Mutating a minibinder against a bacterial polymerase beta nucleotidyltransferase domain-containing protein

Target sequence: MNPEMTEQQDYSRFIRAWRERISAREKYLSDCRKRAYRQAQKAVSTLQKEYGIKKAFLFGSLLDKNRFTDRSDIDLAVEGLEKAALFEAIGRLSQLGQFHIDILPWEDCKHSLKKEILLNGKLIYENSR

Starting binder: MLEFLKNPKGVKRYIEEFAKRNPKLLEFAYKLFKRLYKRRKKYRRRYGLFYKYLKKYFRRRRR

All structures and binding changes here come from computational predictions for each variant, and none has been measured.

1. The binder takes two mutations, Arg39 to Glu and Tyr47 to Phe. Arg39, in helix 3, forms a salt bridge with target Asp73 while sitting near the like-charged target Arg71. Tyr47, in helix 4, rests on target Phe87 and hydrogen bonds to target Asp102. The pair is predicted to impair binding relative to the start. The variant cannot be placed reliably, so its contacts are unknown, but a charge reversal and a missing hydroxyl could each cost an interaction with an aspartate.

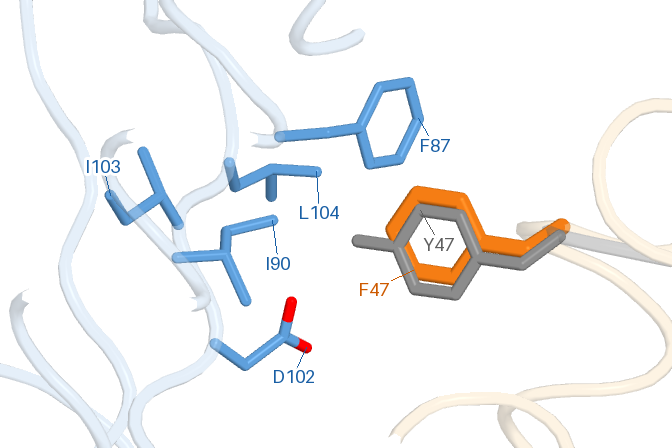
Tyr47 to Phe near target Phe87, Ile90 and Asp102, with the old side chain gray, the new one orange and target residues blue. Only one of the repeated predictions is pictured each time, with dashes for its possible hydrogen bonds; the text counts only contacts that most of the models share.

2. Tyr14 to Met and Phe18 to His both alter helix 2. Tyr14 lies against target Ala84 and Phe87 and hydrogen bonds to the backbone there and at Leu86, while Phe18 covers target Phe87 and Glu88. Predicted binding is impaired. No trustworthy arrangement emerges, though losing two large rings around target Phe87 is a plausible cause.

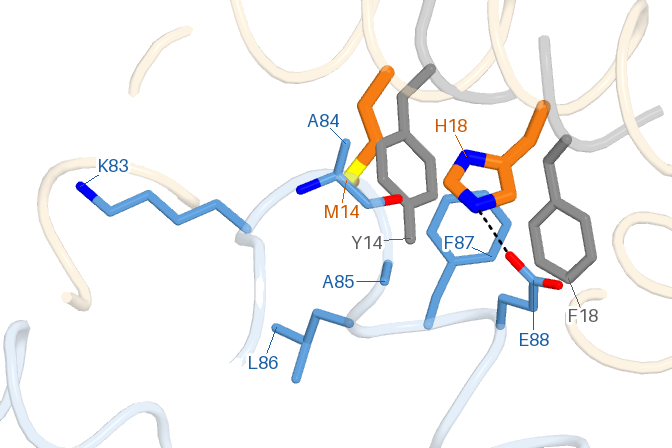
Tyr14 to Met and Phe18 to His beside the target stretch from Lys83 to Glu88.

3. This variant combines Phe28 to Tyr with Tyr47 to Trp. Phe28, in helix 3, lies across target Gly91, Ser94 and Gln95, and Tyr47 links target Phe87 and Asp102. The mutations are predicted to impair binding. The complex is too uncertain to read contacts from. Both positions stay aromatic, so added bulk or altered hydrogen bonding may be responsible.

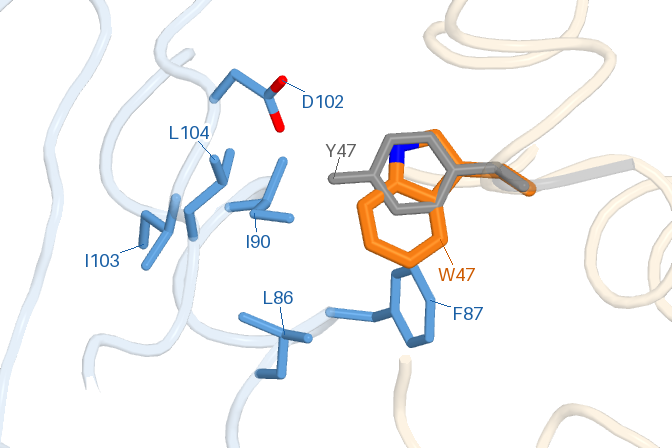
Tyr47 to Trp near target Phe87, Ile90 and Asp102.

4. Arg21 to Met comes with Phe28 to Ser. Arg21, in helix 2, pairs with target Glu88 and hydrogen bonds to the backbone of target Ala84; Phe28 meets target Gly91, Ser94 and Gln95. The prediction is impaired binding, leaving the start as the running best. Without a dependable model of the complex, one can only suspect the lost charge and the reduced hydrophobic surface.

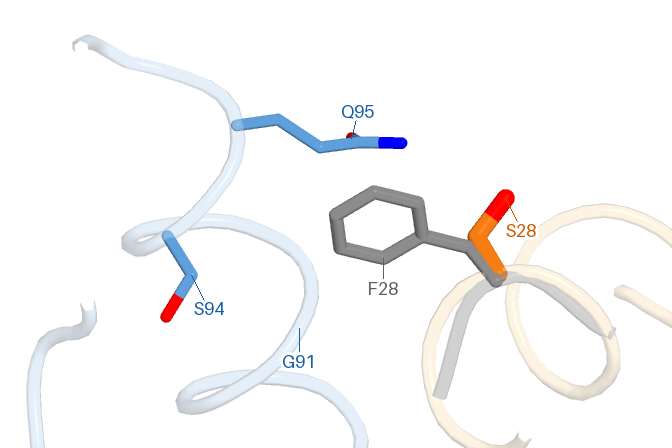
Phe28 to Ser, overlaid on the earlier design's pose, with target Gly91, Ser94 and Gln95.

5. Helix 3 receives Ala29 to Ile and Leu36 to Asn. Ala29 has no consistent contact with the target, and Leu36 leans on target His100. Together they are predicted to improve binding greatly, and this becomes the running best. Ile29 reaches target Phe87 and Gly91, while Asn36 only grazes target Asp73 and His100. Binder Tyr14 gives up two backbone hydrogen bonds, and binder Phe33 leaves target Ile90. Glycine has no side chain, so isoleucine probably fills open space next to the Phe87 ring, although its effect cannot be separated from that of Asn36.

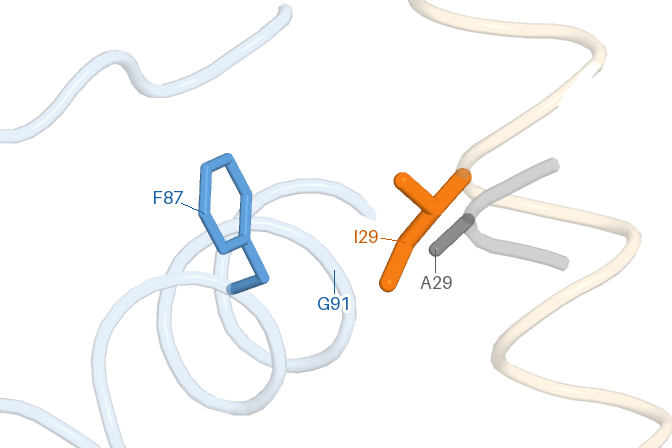
Ala29 to Ile with target Phe87 and Gly91.

6. Met1 to Leu and Phe28 to Leu are made on the new running best. Met1, at the binder's N-terminus, brushes target Pro105 and Asp108, and Phe28 still spans target Gly91, Ser94 and Gln95. This variant is predicted to impair binding. Leu1 keeps a faint contact with Asp108, and Leu28 retains only Gln95. Binder Tyr43 also loses its hydrogen bond to target Asp73. Thinner coverage of the target helix may outweigh the contacts gained by binder Leu2, Phe4 and Lys42.

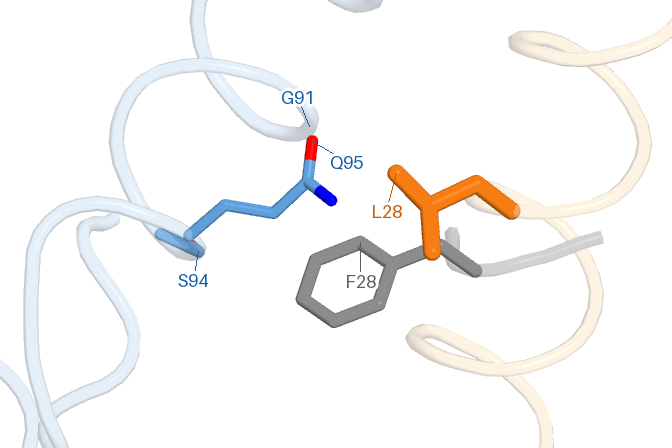
Phe28 to Leu with target Gly91, Ser94 and Gln95.

7. Here the mutations are Arg40 to Leu and Phe50 to Tyr. Arg40, in the loop after helix 3, hydrogen bonds to the backbone of target Arg71, and Phe50, in helix 4, sits against target Phe87. A large impairment of binding is predicted. Leu40 hardly reaches target Asp73, binder Tyr43 loses its bond to that residue, and Tyr50 still meets Phe87. Leucine's side chain cannot hydrogen bond to this polar loop, which is a likely cost, though the new hydroxyl near Phe87 could also contribute.

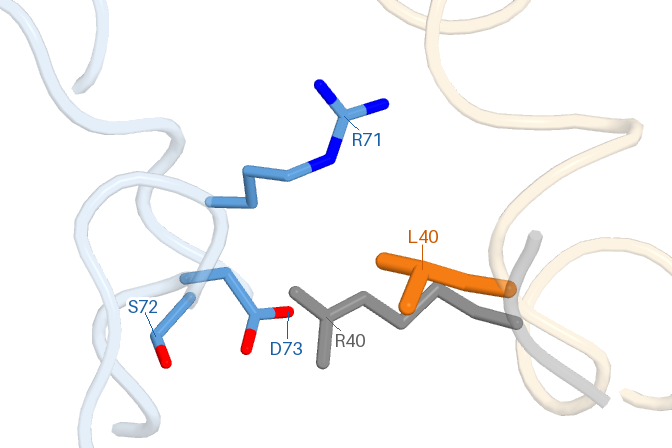
Arg40 to Leu beside target Arg71, Ser72 and Asp73.

8. Leu25 to Met is paired with Phe28 to Leu in helix 3. Leu25 contacts target Glu88, Gly91 and Arg92, and Phe28 contacts target Gly91, Ser94 and Gln95. The pair is predicted to improve binding and is carried forward. Met25 lies on Glu88 and Gly91, and Leu28 on Gly91 and Gln95. Binder Leu32 shifts from target His100 to Ser94, binder Arg40 settles against His100, and binder Tyr43 and Tyr47 lose their hydrogen bonds to target Asp73 and Asp102. Leu28 also appears in variant 6, so its context seems to matter: flexible methionine one turn away may let the helix seat better.

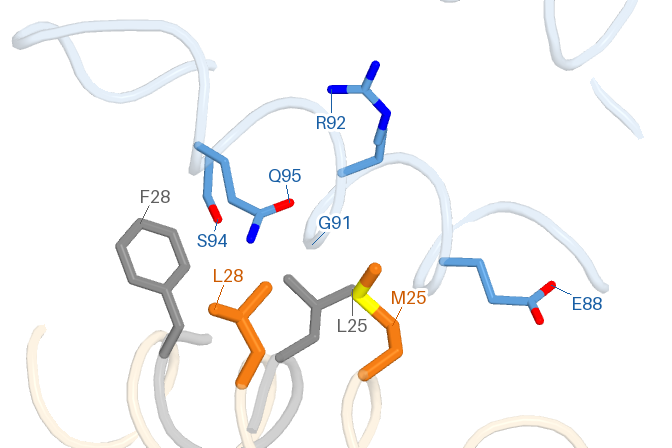
Leu25 to Met and Phe28 to Leu along target Glu88, Gly91, Arg92, Ser94 and Gln95.

9. This variant has Leu2 to Arg in helix 1 and Leu32 to Val in helix 3. Leu2 touches target Leu86, and Leu32 touches target Ser94. Predicted binding improves, giving a new running best. Both new side chains make only glancing contact, Arg2 with target Asp108 and Val32 with target Ile90 and Ser94. Binder Phe33 regains Ile90, while binder Phe18 comes off target Phe87. The smaller valine may let Phe33 approach, and arginine may be drawn to Asp108, but neither idea is tested alone.

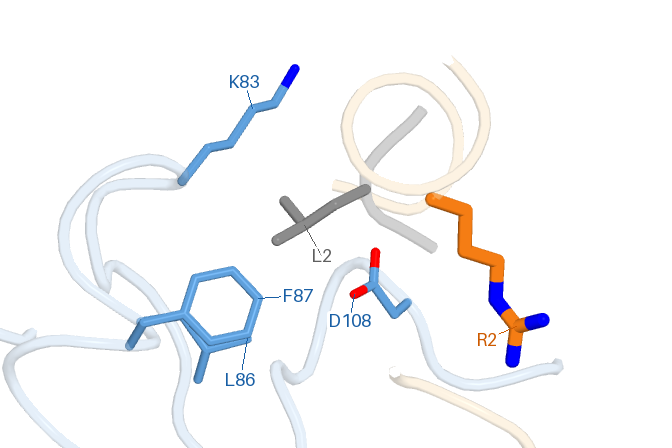
Leu2 to Arg with target Lys83, Leu86, Phe87 and Asp108.

10. Phe18 to Lys and Arg21 to Tyr change two helix 2 partners of target Glu88, the first packed against it and the second salt bridged to it. They are predicted to impair binding. Lys18 takes over the salt bridge, but Tyr21 finds no lasting partner and binder Tyr14 loses its hold on target Ala84. Binder Ile29 adds a contact with Glu88. Moving the positive charge apparently does not make up for loosening the rest of helix 2.

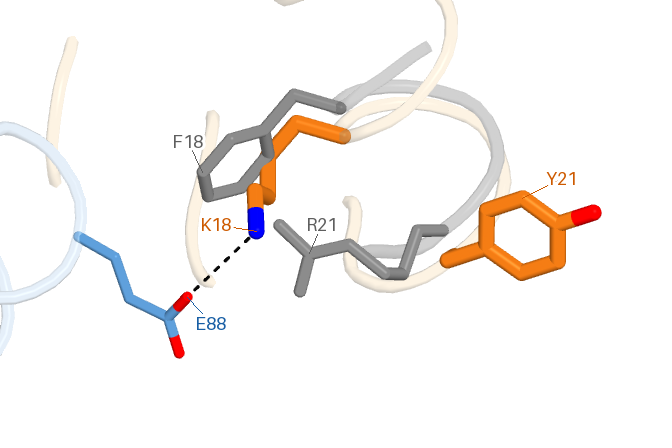
Phe18 to Lys and Arg21 to Tyr around target Glu88.

11. Arg45 to Glu and Phe58 to Met fall in helix 4, at positions with no persistent target contact. Predicted binding is essentially unchanged, and the running best stays. The new residues also remain clear of the target, which probably explains why even a charge reversal is tolerated.

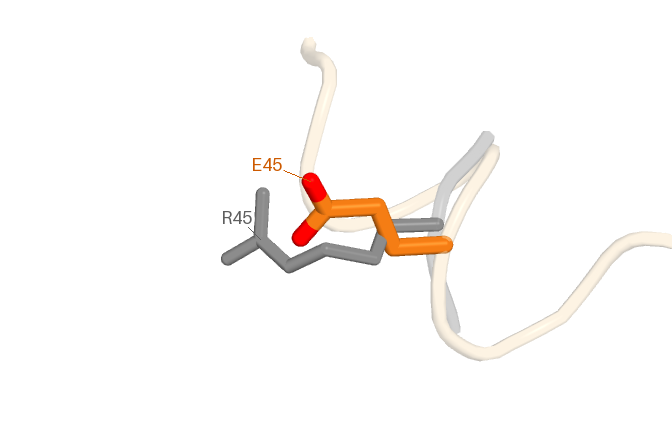
Arg45 to Glu, with no target residue close enough to draw.

12. Met1 to Leu is combined with Gly10 to Ala. In the running best, Met1 rests on target Lys83, Leu86 and Asp108, while Gly10, in helix 2, is off the interface. The prediction shows little change in binding, and neither mutation is kept. Leu1 holds Lys83 and Leu86 and trades Asp108 for target Pro105, and Ala10 stays uninvolved. Binder Phe4 gains target Phe87 as binder Arg40 and Tyr43 lose hydrogen bonds to target His100, so gains and losses may cancel.

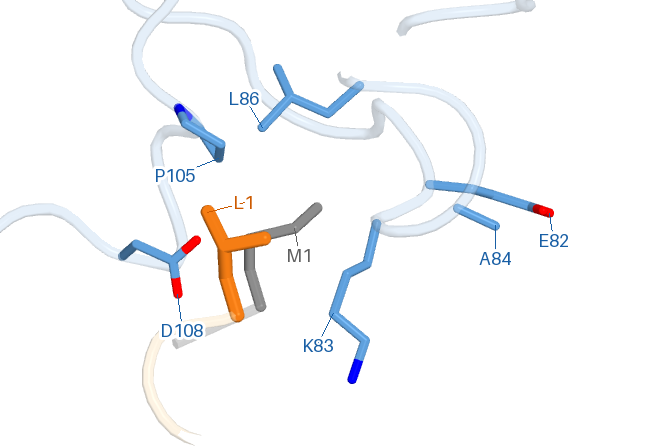
Met1 to Leu near target Lys83, Leu86, Pro105 and Asp108.

13. The mutations are Arg21 to Asn and Tyr47 to Leu. Arg21 pairs with target Glu88, and Tyr47 now lies on target Phe87 and Ile90. This is predicted to impair binding severely. Asn21 makes no stable contact, Leu47 keeps only Phe87, and binder Arg46 loses its salt bridge to target Asp102. The shorter side chains probably weaken two parts of the interface at once.

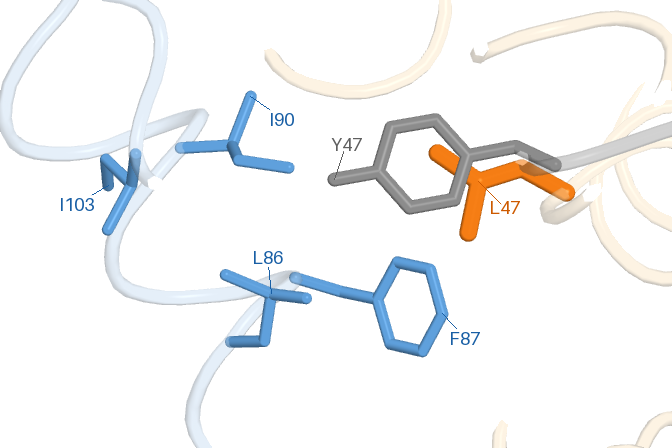
Tyr47 to Leu with target Leu86, Phe87, Ile90 and Ile103.

14. Phe18 to Asn comes with Asn22 to Ala. Phe18 presses on target Glu88, which Asn22, in the loop after helix 2, only skims. Binding is predicted to be impaired. Neither replacement engages the target. Binder Tyr14 loses its bond to the backbone of target Ala84 and binder Met25 leaves target Gly91, although binder Phe4 gains target Phe87. As in variant 10, replacing Phe18 coincides with a disturbed Tyr14, suggesting that the ring helps position its neighbour.

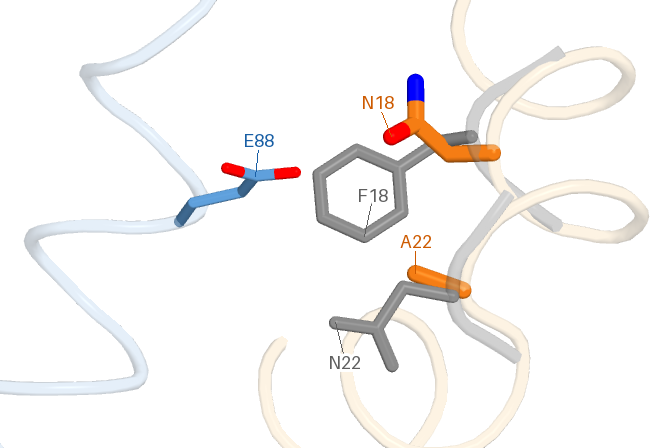
Phe18 to Asn and Asn22 to Ala near target Glu88.

15. This variant carries Arg40 to His and Arg46 to Glu. Arg40 now forms a salt bridge with target Asp73 and both packs against and hydrogen bonds to target His100; Arg46, in helix 4, pairs with target Asp102. The combination is predicted to impair binding sharply. His40 hydrogen bonds to Asp73 and still meets His100, but Glu46 disengages. Binder Lys42 swaps its salt bridge with target Asp75 for a backbone bond to target Ile103, and binder Phe33 leaves target Ile90. Binder Arg39 picks up Asp73, yet this acidic patch probably disfavors so large a loss of positive charge.

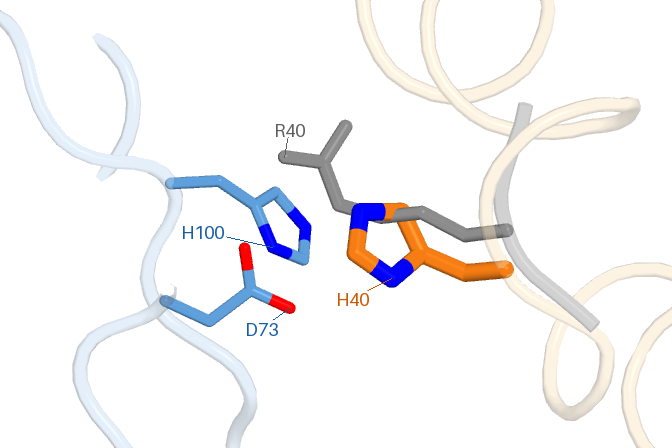
Arg40 to His with target Asp73 and His100.

16. Arg2 to Gln is paired with Val32 to Gly. Arg2 lightly contacts target Asp108, as Val32 does target Ile90 and Ser94. Predicted binding is greatly impaired. Gln2 still grazes Asp108, and Gly32 just reaches target His100. Binder Arg40 and Tyr43 lose their packing on His100, and Arg40 its hydrogen bond there, while Arg40 gains target Asp75 and binder Arg46 gains target Leu104. The mutated residues' own contacts explain little; glycine may destabilize helix 3 and shift the following loop, and the lost charge could also matter.

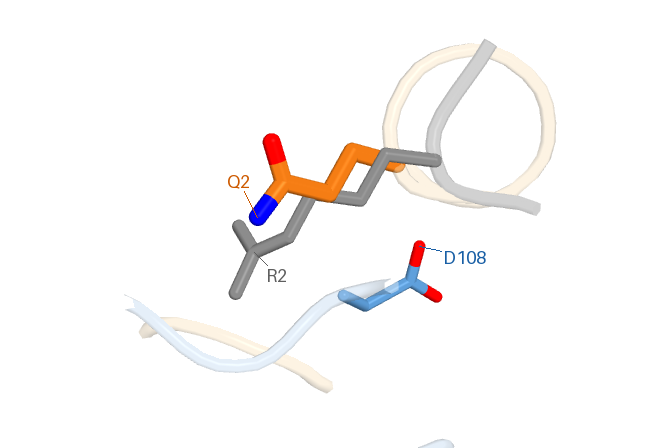
Arg2 to Gln beside target Asp108.

The best design overall is variant 9, which is predicted to bind far better than the start and has a confidently modelled interface. It carries Leu2 to Arg, Leu25 to Met, Phe28 to Leu, Ala29 to Ile, Leu32 to Val and Leu36 to Asn.

Final binder: MREFLKNPKGVKRYIEEFAKRNPKMLELIYKVFKRNYKRRKKYRRRYGLFYKYLKKYFRRRRR

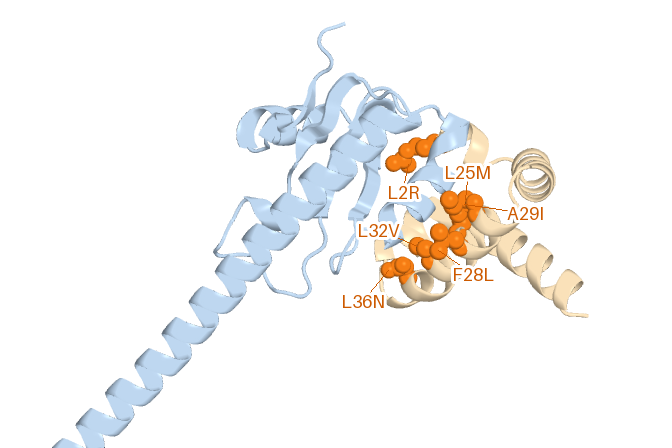
The whole final complex, with the target pale blue, the binder pale orange and side chains that differ from the start as orange spheres.

The predictions favor a hydrophobic cluster around target Phe87, supplied here by binder Leu5, Tyr14, Ile29, Phe33, Tyr47 and Phe50, with Phe33 and Tyr47 also covering target Ile90. Nonpolar side chains such as binder Met25 and Leu28 continue that surface over target Gly91. The one large predicted gain includes extending position 29 from alanine to isoleucine.

Around this core, the predictions favor positive charges facing the target's acids: binder Arg21 at Glu88, Arg40 at Asp73, Lys42 at Asp75 and Asp102, and Arg46 at Asp102. Binder Phe18 adds packing on target Glu88, while Arg40 and Tyr43 hold target His100.

Because every mutation comes in a pair, the cautions are inferences. Avoid replacing the binder's arginines at 21, 40 and 46, changing its aromatics at 14, 18, 47 and 50, or putting glycine into helix 3. Binder positions away from the target, such as 10, 45 and 58, appear more tolerant.